# Fitting an antibody Fv to a Lentilactobacillus DUF1659 protein

Our target was a DUF1659 domain-containing protein from Lentilactobacillus, possibly just one domain of it. The site was a largely hydrophobic helix face, edged with acidic residues and flanked by a strand and loops. Every structure and binding outcome here came from computation, and none was measured.

Target sequence: MSNRAWMKSNVTYTFVGEGHEKGVKHSFAHIAQNVSADQIVDFAGVLKELTGDRVIDATIATTDHVGVE

Starting antibody Fv: VH: QVQLQQSAAELARPGASVKMSCKASGYSFSFYLVHWIKQRPGQGLEWIGYIYPNIGHTEYNQKFRDKTTLTADKSSSTAYMQLSSLTSEDSAVYYCARFNHKLRELDYWGQGTLVTVSA VL: QAVVTQESALTTSPGETVTLTCRSSTGAIGNRYFVNWVQEKPDHLFTGLIGGNSNRAPGVPARFSGSLIGDKAALTITGAQTEDEAIYFCALLSSGHWVFGGGTKLTVL

In silico complex, binder last:
Amino acid sequence: MSNRAWMKSNVTYTFVGEGHEKGVKHSFAHIAQNVSADQIVDFAGVLKELTGDRVIDATIATTDHVGVE
Amino acid sequence: QVQLQQSAAELARPGASVKMSCKASGYSFSFYLVHWIKQRPGQGLEWIGYIYPNIGHTEYNQKFRDKTTLTADKSSSTAYMQLSSLTSEDSAVYYCARFNHKLRELDYWGQGTLVTVSA
Amino acid sequence: QAVVTQESALTTSPGETVTLTCRSSTGAIGNRYFVNWVQEKPDHLFTGLIGGNSNRAPGVPARFSGSLIGDKAALTITGAQTEDEAIYFCALLSSGHWVFGGGTKLTVL
Repeated sequence: MSNRAWMKSNVTYTFVGEGHEKGVKHSFAHIAQNVSADQIVDFAGVLKELTGDRVIDATIATTDHVGVE
Repeated sequence: QVQLQQSAAELARPGASVKMSCKASGYSFSFYLVHWIKQRPGQGLEWIGYIYPNIGHTEYNQKFRDKTTLTADKSSSTAYMQLSSLTSEDSAVYYCARFNHKLRELDYWGQGTLVTVSA
Repeated sequence: QAVVTQESALTTSPGETVTLTCRSSTGAIGNRYFVNWVQEKPDHLFTGLIGGNSNRAPGVPARFSGSLIGDKAALTITGAQTEDEAIYFCALLSSGHWVFGGGTKLTVL
């Protein structure tokens, strides 16, 4: 049994478009455990159509809980 | 054929919570946003938020952020919305709708779930 | 937050062309928004008609068309039919968020 357990994941996308040509970042919380790079890229395609922006970058941050007892 | 089947009407007391469902069929559920919309008589339609089931991402209208929790179960192709701390202002019909990103359109809507909050 | 304004009611006759309009308090719609038009028929039956300003969904009759006209969005029904009697909402999409108009009740007599 592992003393390390997934707690949360966030993904941050960089959007480029009219009014933010140098980019603006938006972080999305509540991302499922073990999200793959392919899933993150797939969602960028949806975000492109949802916003009308280009999505030029994505980063993921994962937080695990470590049991000390 | 695409269908969104919503759960039955809810009768609840103030302060309680309700959780309603939106079962999708006829398409690849995981790859489409599911939006939620509130309709009250005389007040039109208000957007609540969306979920992307493939990765679990949610986005909320700030008005509803402390009121609502959106979840999805990919294995049952079902989206859920939970309303907490109910008041009379929450009495409404709630819809789920699919966002078709190829058309930039809320193309298919569920039939609505009526929530009635009464003392 | 934008205020989205539509005609409260319009009356037309079978075979006539009718245009419903949608405007935003924030200015020209085409500069900031993608427009949807949604039809509500009795018993809360909602159907998407137009997305992305002018994209007709599969199965939507060709008599429905969406466009941008000046600062407004428009839904035009060319050759209205009695089954088109319904409430029509415009919805403005901006940055993943939606704002709905109050709806136009269309009567076909």

H: and L: mark the binder's heavy and light chains, and residues without a prefix belong to the target. Numbering runs sequentially along each chain.

At the outset, CDR-H2 lay against Gln39, Asp42 and Phe43, while CDR-H3 reached Glu49. Side chains from both antibody chains gathered around Leu50. Each design was made from the running best and compared with it.

## Design 1

The predicted binding verdict for H:Leu33Gln, H:Tyr52Phe and H:Asn54Lys: greatly worsened. No reliable pose emerged, so consider what was given up. In CDR-H1, H:Leu33 had covered Val46 and Leu50, greasy partners for a polar glutamine. In CDR-H2, H:Tyr52 had rested against Phe43 and Val46 and hydrogen bonded to Asp42, while H:Asn54 had hydrogen bonded to Gln39. Any of the three changes could have been responsible.

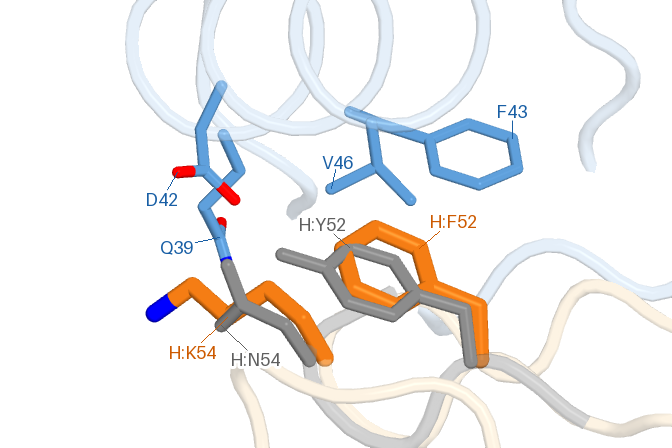
H:Tyr52Phe and H:Asn54Lys, overlaid on the earlier pose near Gln39, Asp42, Phe43 and Val46, with old side chains gray, new ones orange and target residues blue. Only one of the repeated predictions is pictured each time, with dashes for its possible hydrogen bonds; the text goes by what most predictions agree on, which may be fewer bonds.

## Design 2

The short version for H:Tyr50Asp with L:Gly96Lys: likely no change in computed binding. In CDR-H2, aspartate gave up the tyrosine's contact with Leu50, and the neighboring H:Tyr52 lost its bond to Asp42. In CDR-L3, lysine laid its long chain against Phe28, Leu50 and Thr51, where glycine had only grazed the surface. Gain and loss may have cancelled, and the starting design remained the running best.

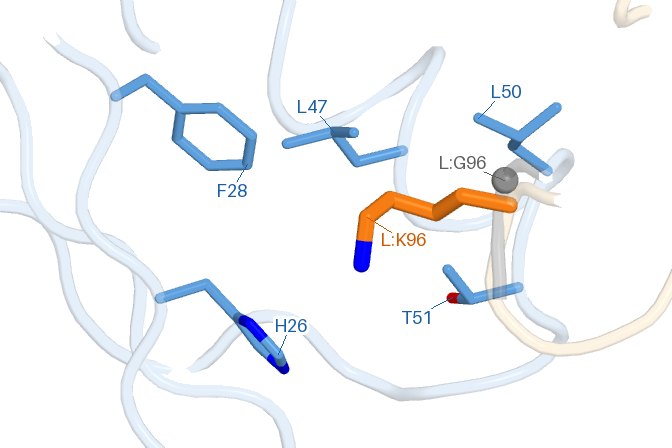
L:Gly96Lys beside His26, Phe28, Leu47, Leu50 and Thr51.

## Design 3

Predicted binding strength for the H:Phe31Asn and L:Arg32Lys variant seemed higher than for the running best. In CDR-H1, phenylalanine had leaned on Asp42, whereas asparagine merely brushed Val46. Taking a hydrophobic ring away from a carboxylate may have helped, but the contacts offered no clear explanation. Neither residue at L:32, in CDR-L1, held a steady contact. Notice, too, that H:Tyr52 lost its bond to Asp42. Both substitutions were carried forward.

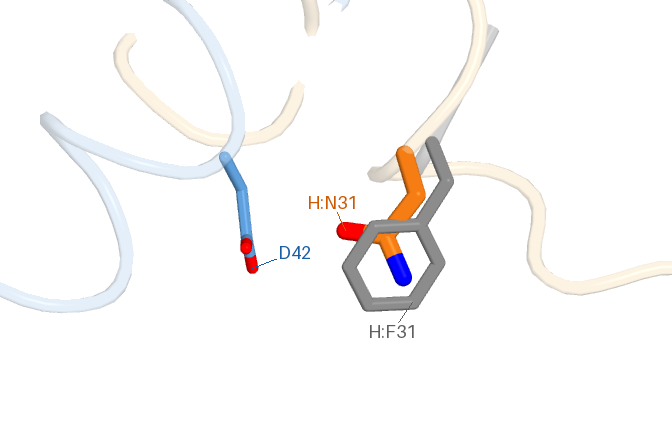
H:Phe31Asn next to Asp42.

## Design 4

For H:His57Tyr with H:Phe99Val, the modelled verdict was that binding worsened. The CDR-H2 tyrosine kept histidine's contacts with Phe28 and Phe43 and added Val11 and Tyr13. But the short valine in CDR-H3 no longer reached Leu50, and L:Phe34, in CDR-L1, came away from Gly52. Uncovering Leu50 plausibly cost more than the larger ring gained, and the pair was dropped.

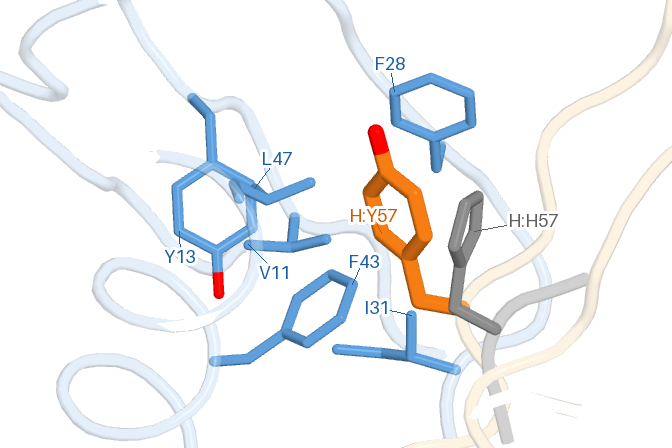
H:His57Tyr among Val11, Tyr13, Phe28, Ile31, Phe43 and Leu47.

## Design 5

In short, H:Tyr50Met with H:Tyr52Val was expected to bind far worse. The complex had no dependable pose. These CDR-H2 rings had covered Leu50, Phe43 and Val46, and the replacements, though hydrophobic, lacked their broad, flat shape. Since H:Tyr50 had been replaced without net harm in design 2, suspicion fell mainly on H:52.

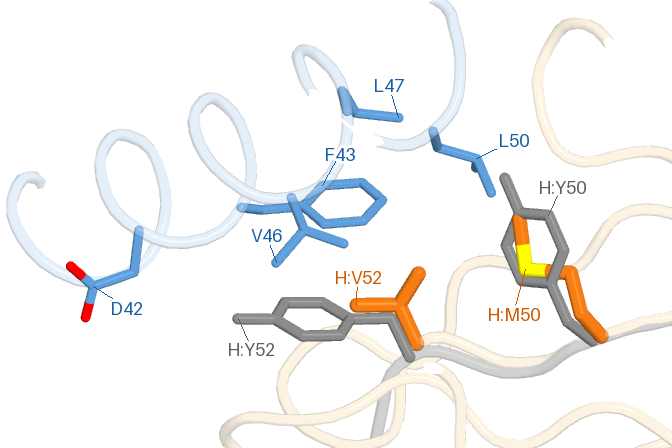
H:Tyr52Val and H:Tyr50Met, overlaid on the earlier pose by Asp42, Phe43, Val46, Leu47 and Leu50.

## Design 6

With H:Ile55Val, L:Tyr33His and L:Val35Ala, computed binding strength seemed lower than for the running best. The CDR-H2 valine kept the backbone hydrogen bond to Ala32 and the contact with Val35, but traded Ile31 and Phe43 for Gln39. Neither CDR-L1 position engaged the target before or after, although nearby L:Lys32 gained a bond to the Gly52 backbone. Thinner hydrophobic packing or altered loop support could explain the decline. Nothing was kept.

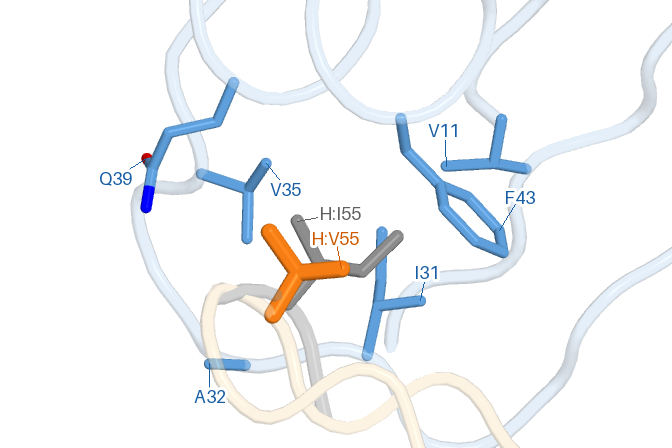
H:Ile55Val with Val11, Ile31, Ala32, Val35, Gln39 and Phe43.

## Design 7

The predicted verdict on H:Ile55Val, H:His57Tyr and L:Ser95Asp: binding improved. This time valine retained Ile31, Val35, Phe43 and the Ala32 bond while adding Gln39. Tyrosine added Ile31 to its contacts with Phe28 and Phe43. The CDR-L3 aspartate only skimmed Leu50 and Thr51, much as serine had skimmed Thr51.

We had seen both heavy-chain substitutions in losing designs, so their company evidently mattered. Together they may have fitted the hydrophobic patch more closely. All three entered the running best.

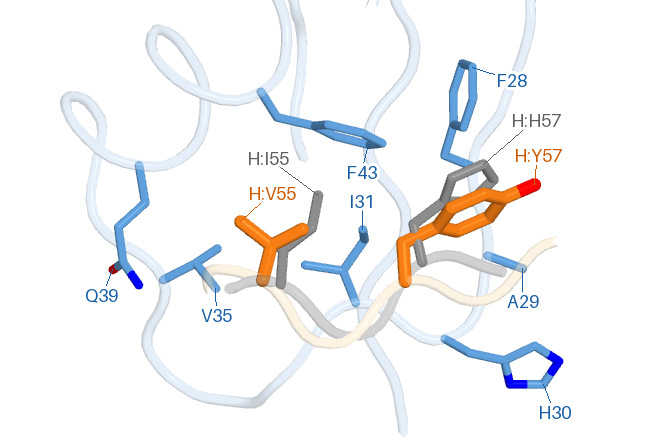
H:Ile55Val and H:His57Tyr near Phe28, Ile31, Val35, Gln39 and Phe43.

## Design 8

The short version for H:Tyr52Ile with H:Phe99Leu: likely much worse binding, as modelled. No trustworthy pose was found. One ring had covered Phe43 and Val46, the other Leu50. Branched aliphatic side chains preserved the greasiness but probably not the fit along the helix, and the running best stood.

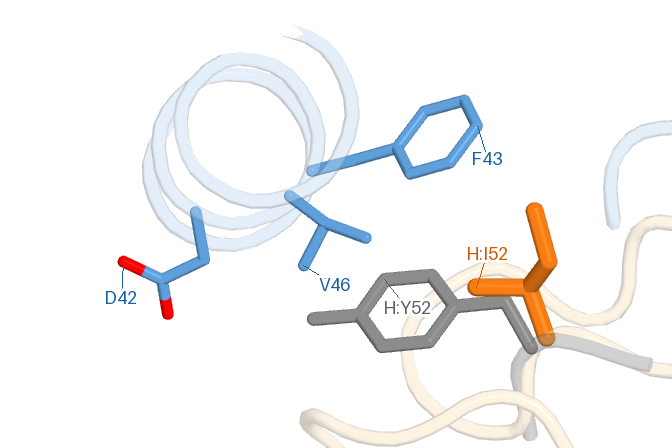
H:Tyr52Ile beside Asp42, Phe43 and Val46.

## Design 9

Expected binding strength for the H:Asn54Arg and L:Asp95Glu variant fell below that of the running best. Arginine formed a salt bridge with Asp42 and still touched Gln39, but it lost asparagine's hydrogen bonds to that residue. Meanwhile, the longer glutamate brought its negative charge close to Asp53. The new salt bridge apparently could not pay for the lost bonds, the repulsion, or both, and neither substitution stayed.

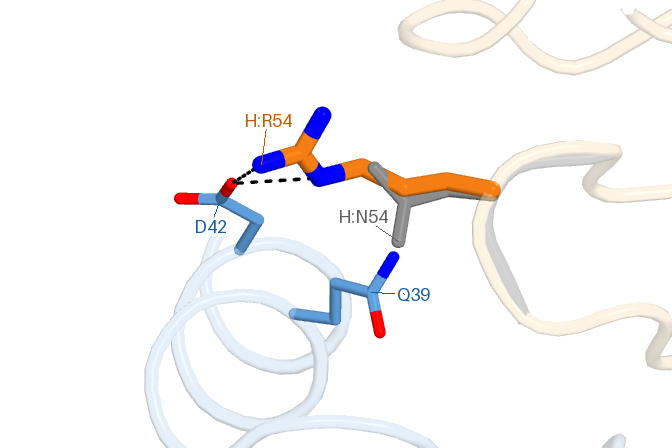
H:Asn54Arg with Gln39 and Asp42.

## Design 10

The computed verdict for H:Tyr52Leu with L:Leu93Ile: binding worsened sharply. The model gave no credible pose. L:Leu93, in CDR-L3, had touched Leu50, and moving its branch point could have disturbed that fit. Losing the tyrosine over Phe43 and Val46 was the more drastic change, and the likelier cause.

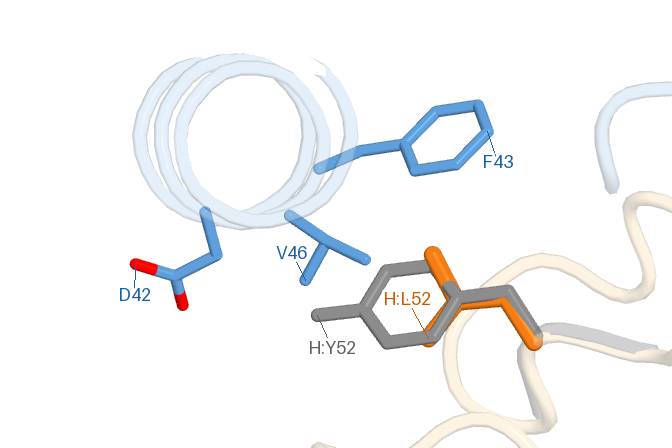
H:Tyr52Leu, overlaid on the earlier pose by Asp42, Phe43 and Val46.

## Design 11

In brief, H:Tyr52Trp with L:Phe34Trp was predicted to bind far worse. At H:52, tryptophan touched Asp42 and Phe43 but let go of Val46. At L:34, it left Gly52 and scarcely reached Glu49. Backbone hydrogen bonds from H:Asn54 to Gln39 and from H:Arg104, in CDR-H3, to Glu49 disappeared, and L:Asp95 came close to the like-charged Asp53. The bulkier rings seemed to have pushed the interface out of register, and both were discarded.

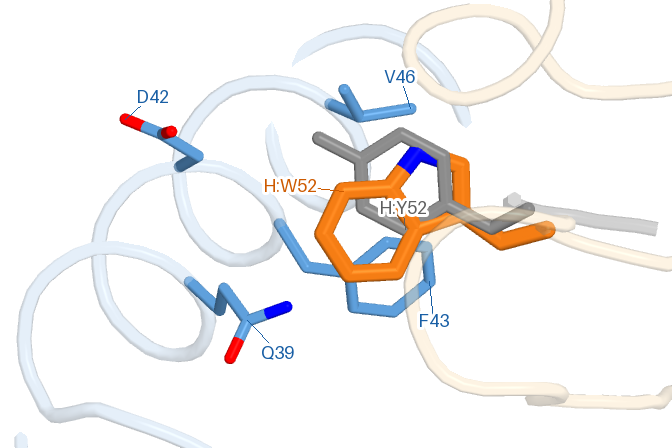
H:Tyr52Trp near Gln39, Asp42, Phe43 and Val46.

## Design 12

Modelled binding strength for the H:Tyr52Leu and L:Leu93Arg variant seemed far lower than for the running best. Again there was no settled pose. Arginine put a charge where leucine had met the hydrophobic Leu50. Yet design 10 had fared similarly with an uncharged residue there, which pointed toward their shared loss of the tyrosine against Phe43 and Val46.

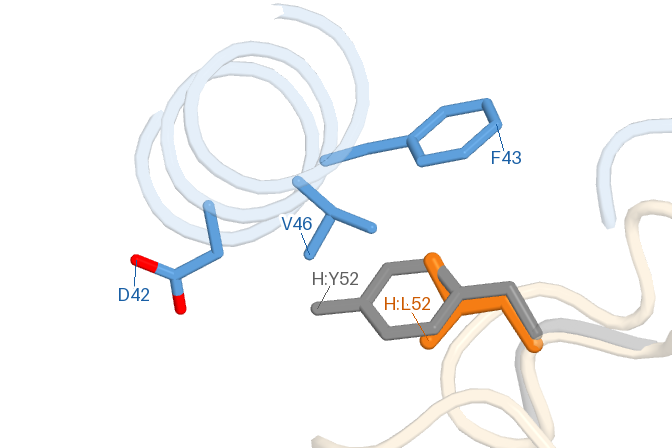
H:Tyr52Leu, superimposed on the earlier pose with Asp42, Phe43 and Val46.

## Design 13

For H:His101Pro with L:Tyr33Lys, the predicted verdict was improved binding. In CDR-H3, proline kept histidine's contact with Glu49 and gave up Val46, while H:Phe99 gained Glu49. The lysine made no steady contact, just like the tyrosine before it, but its neighbors L:Asn31 and L:Lys32 formed hydrogen bonds to Glu18. Proline may have stiffened its loop, and added positive charge may have suited this acidic edge. We could not separate the two, and both were carried forward.

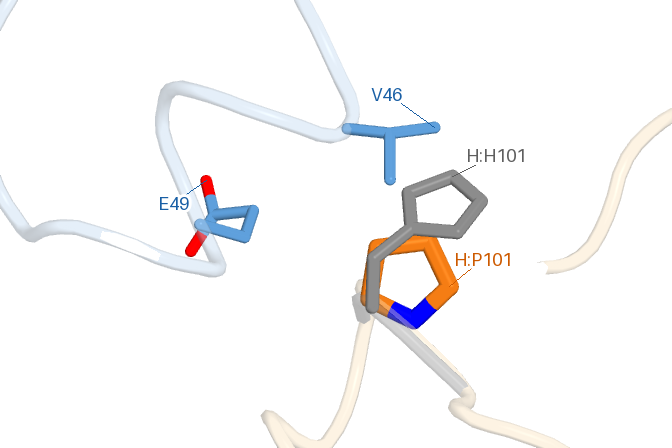
H:His101Pro beside Val46 and Glu49.

## Design 14

The short version for H:Tyr57Leu with H:Phe99Gly: likely worse binding in the model. Leucine preserved the contacts with Phe28, Ile31 and Phe43. Glycine, however, abandoned Glu49 and Leu50, and H:Pro101 also lost Glu49. New hydrogen bonds from H:Tyr52 and H:Asn54 to Asp42 did not rescue the design. As in design 4, shrinking H:Phe99 looked like the costly step, and the running best was unchanged.

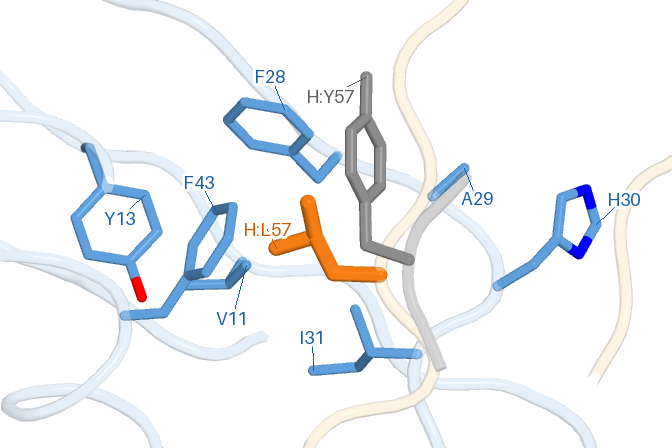
H:Tyr57Leu among Val11, Tyr13, Phe28, Ile31 and Phe43.

## Design 15

With H:Tyr57Ser and L:Lys32Asn, predicted binding strength rose above that of the running best. Serine still touched Phe28 and Phe43, though it lost Ile31. Nearby, H:Tyr50 reached Phe28 and H:Glu59 hydrogen bonded to His26, perhaps because the smaller residue made room. Asparagine stayed against Gly52 and replaced lysine's salt bridge to Asp53 with a hydrogen bond, while the CDR-L1 bonds to Glu18 vanished. With gains and losses so mixed, the cause remained uncertain. Both substitutions were kept.

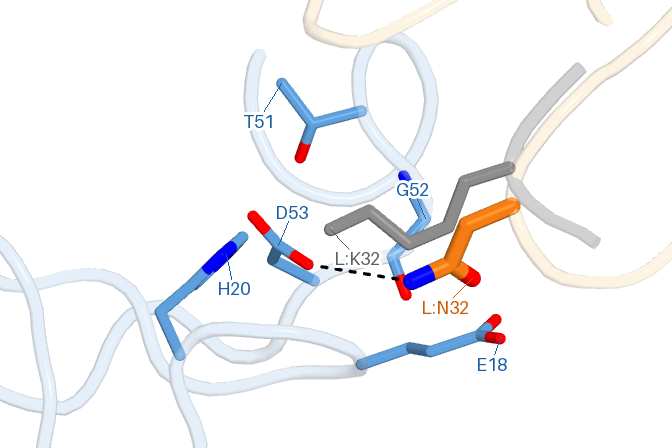
L:Lys32Asn near Glu18, His20, Thr51, Gly52 and Asp53.

## Design 16

The modelled verdict on H:Tyr50Glu with H:Gly56Arg: binding worsened. Glutamate lost Phe28 and kept only a glancing contact with Leu50. In the same loop, arginine reached Ala32, where glycine had brushed His30, and H:Val55 exchanged Ile31 for Phe43. A carboxylate probably suited this hydrophobic surface poorly. Aspartate had been tolerated here in design 2, but alongside a lysine that covered Phe28 and Leu50. The pair was dropped.

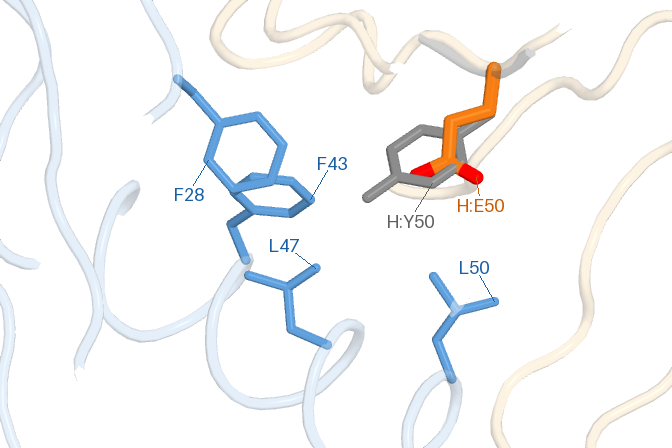
H:Tyr50Glu facing Phe28, Phe43, Leu47 and Leu50.

## Design 17

In short, H:Val55Tyr with L:Gly96Trp was expected to bind much worse. Tyrosine kept valine's contacts, added Val11 and Phe43, and hydrogen bonded to Tyr13. Tryptophan spread over Phe15, His26, Phe28, Leu47, Leu50 and Thr51, far beyond glycine's reach. But H:Tyr52 lost Val46, and H:Asn54 lost its backbone bond to Gln39, just as in design 11. The added bulk may have displaced these central residues, and neither substitution was kept.

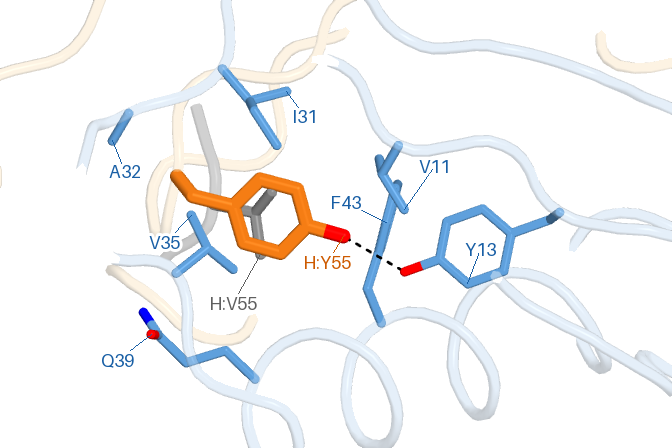
H:Val55Tyr with Val11, Tyr13, Ile31, Ala32, Val35, Gln39 and Phe43.

## What this target wants from a binder

Design 15 was the overall best, with a confidently modelled interface and far better predicted binding than the start. It carried H:Phe31Asn, H:Ile55Val, H:His57Ser, H:His101Pro, L:Arg32Asn, L:Tyr33Lys and L:Ser95Asp.

Final sequence: VH: QVQLQQSAAELARPGASVKMSCKASGYSFSNYLVHWIKQRPGQGLEWIGYIYPNVGSTEYNQKFRDKTTLTADKSSSTAYMQLSSLTSEDSAVYYCARFNPKLRELDYWGQGTLVTVSA VL: QAVVTQESALTTSPGETVTLTCRSSTGAIGNNKFVNWVQEKPDHLFTGLIGGNSNRAPGVPARFSGSLIGDKAALTITGAQTEDEAIYFCALLSDGHWVFGGGTKLTVL

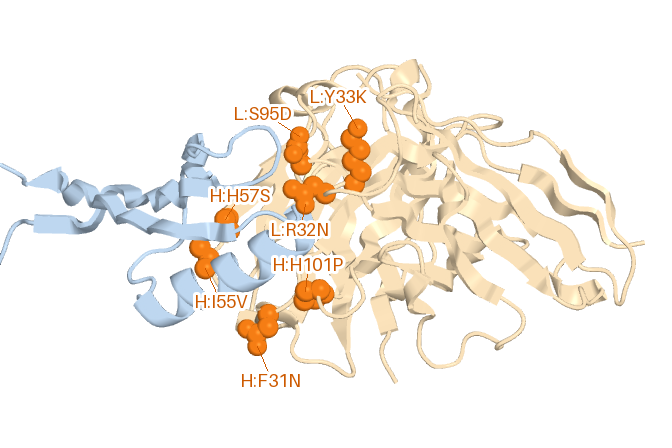
The whole final complex, with the target pale blue, the binder pale orange and side chains that differ from the start as orange spheres.

The predictions favored, above all, tyrosine at H:52 over Phe43 and Val46. Every design that replaced it fared far worse, although none changed it alone, and its bond to Asp42 seemed dispensable. They also favored hydrophobic cover for Leu50 from H:Leu33, H:Tyr50, H:Phe99 and L:Leu93, with L:Phe34 against Gly52.

Around that core, the preferred designs had asparagine at H:54 bonding to Gln39, and a compact hydrophobic residue at H:55 with its backbone paired to Ala32. H:57 accepted several sizes, including serine. At the acidic edge, the best design had H:Arg104 salt-bridged to Glu49, proline at H:101, and a polar residue at L:32 bonding to Asp53.

The predictions argued against shrinking H:Phe99, bringing a carboxylate close to Asp53, or leaving Phe28 and Leu50 facing an acid without other cover. Above all, large rings appeared to be a poor bargain when their new contacts came at the expense of the hold on Gln39 and Val46.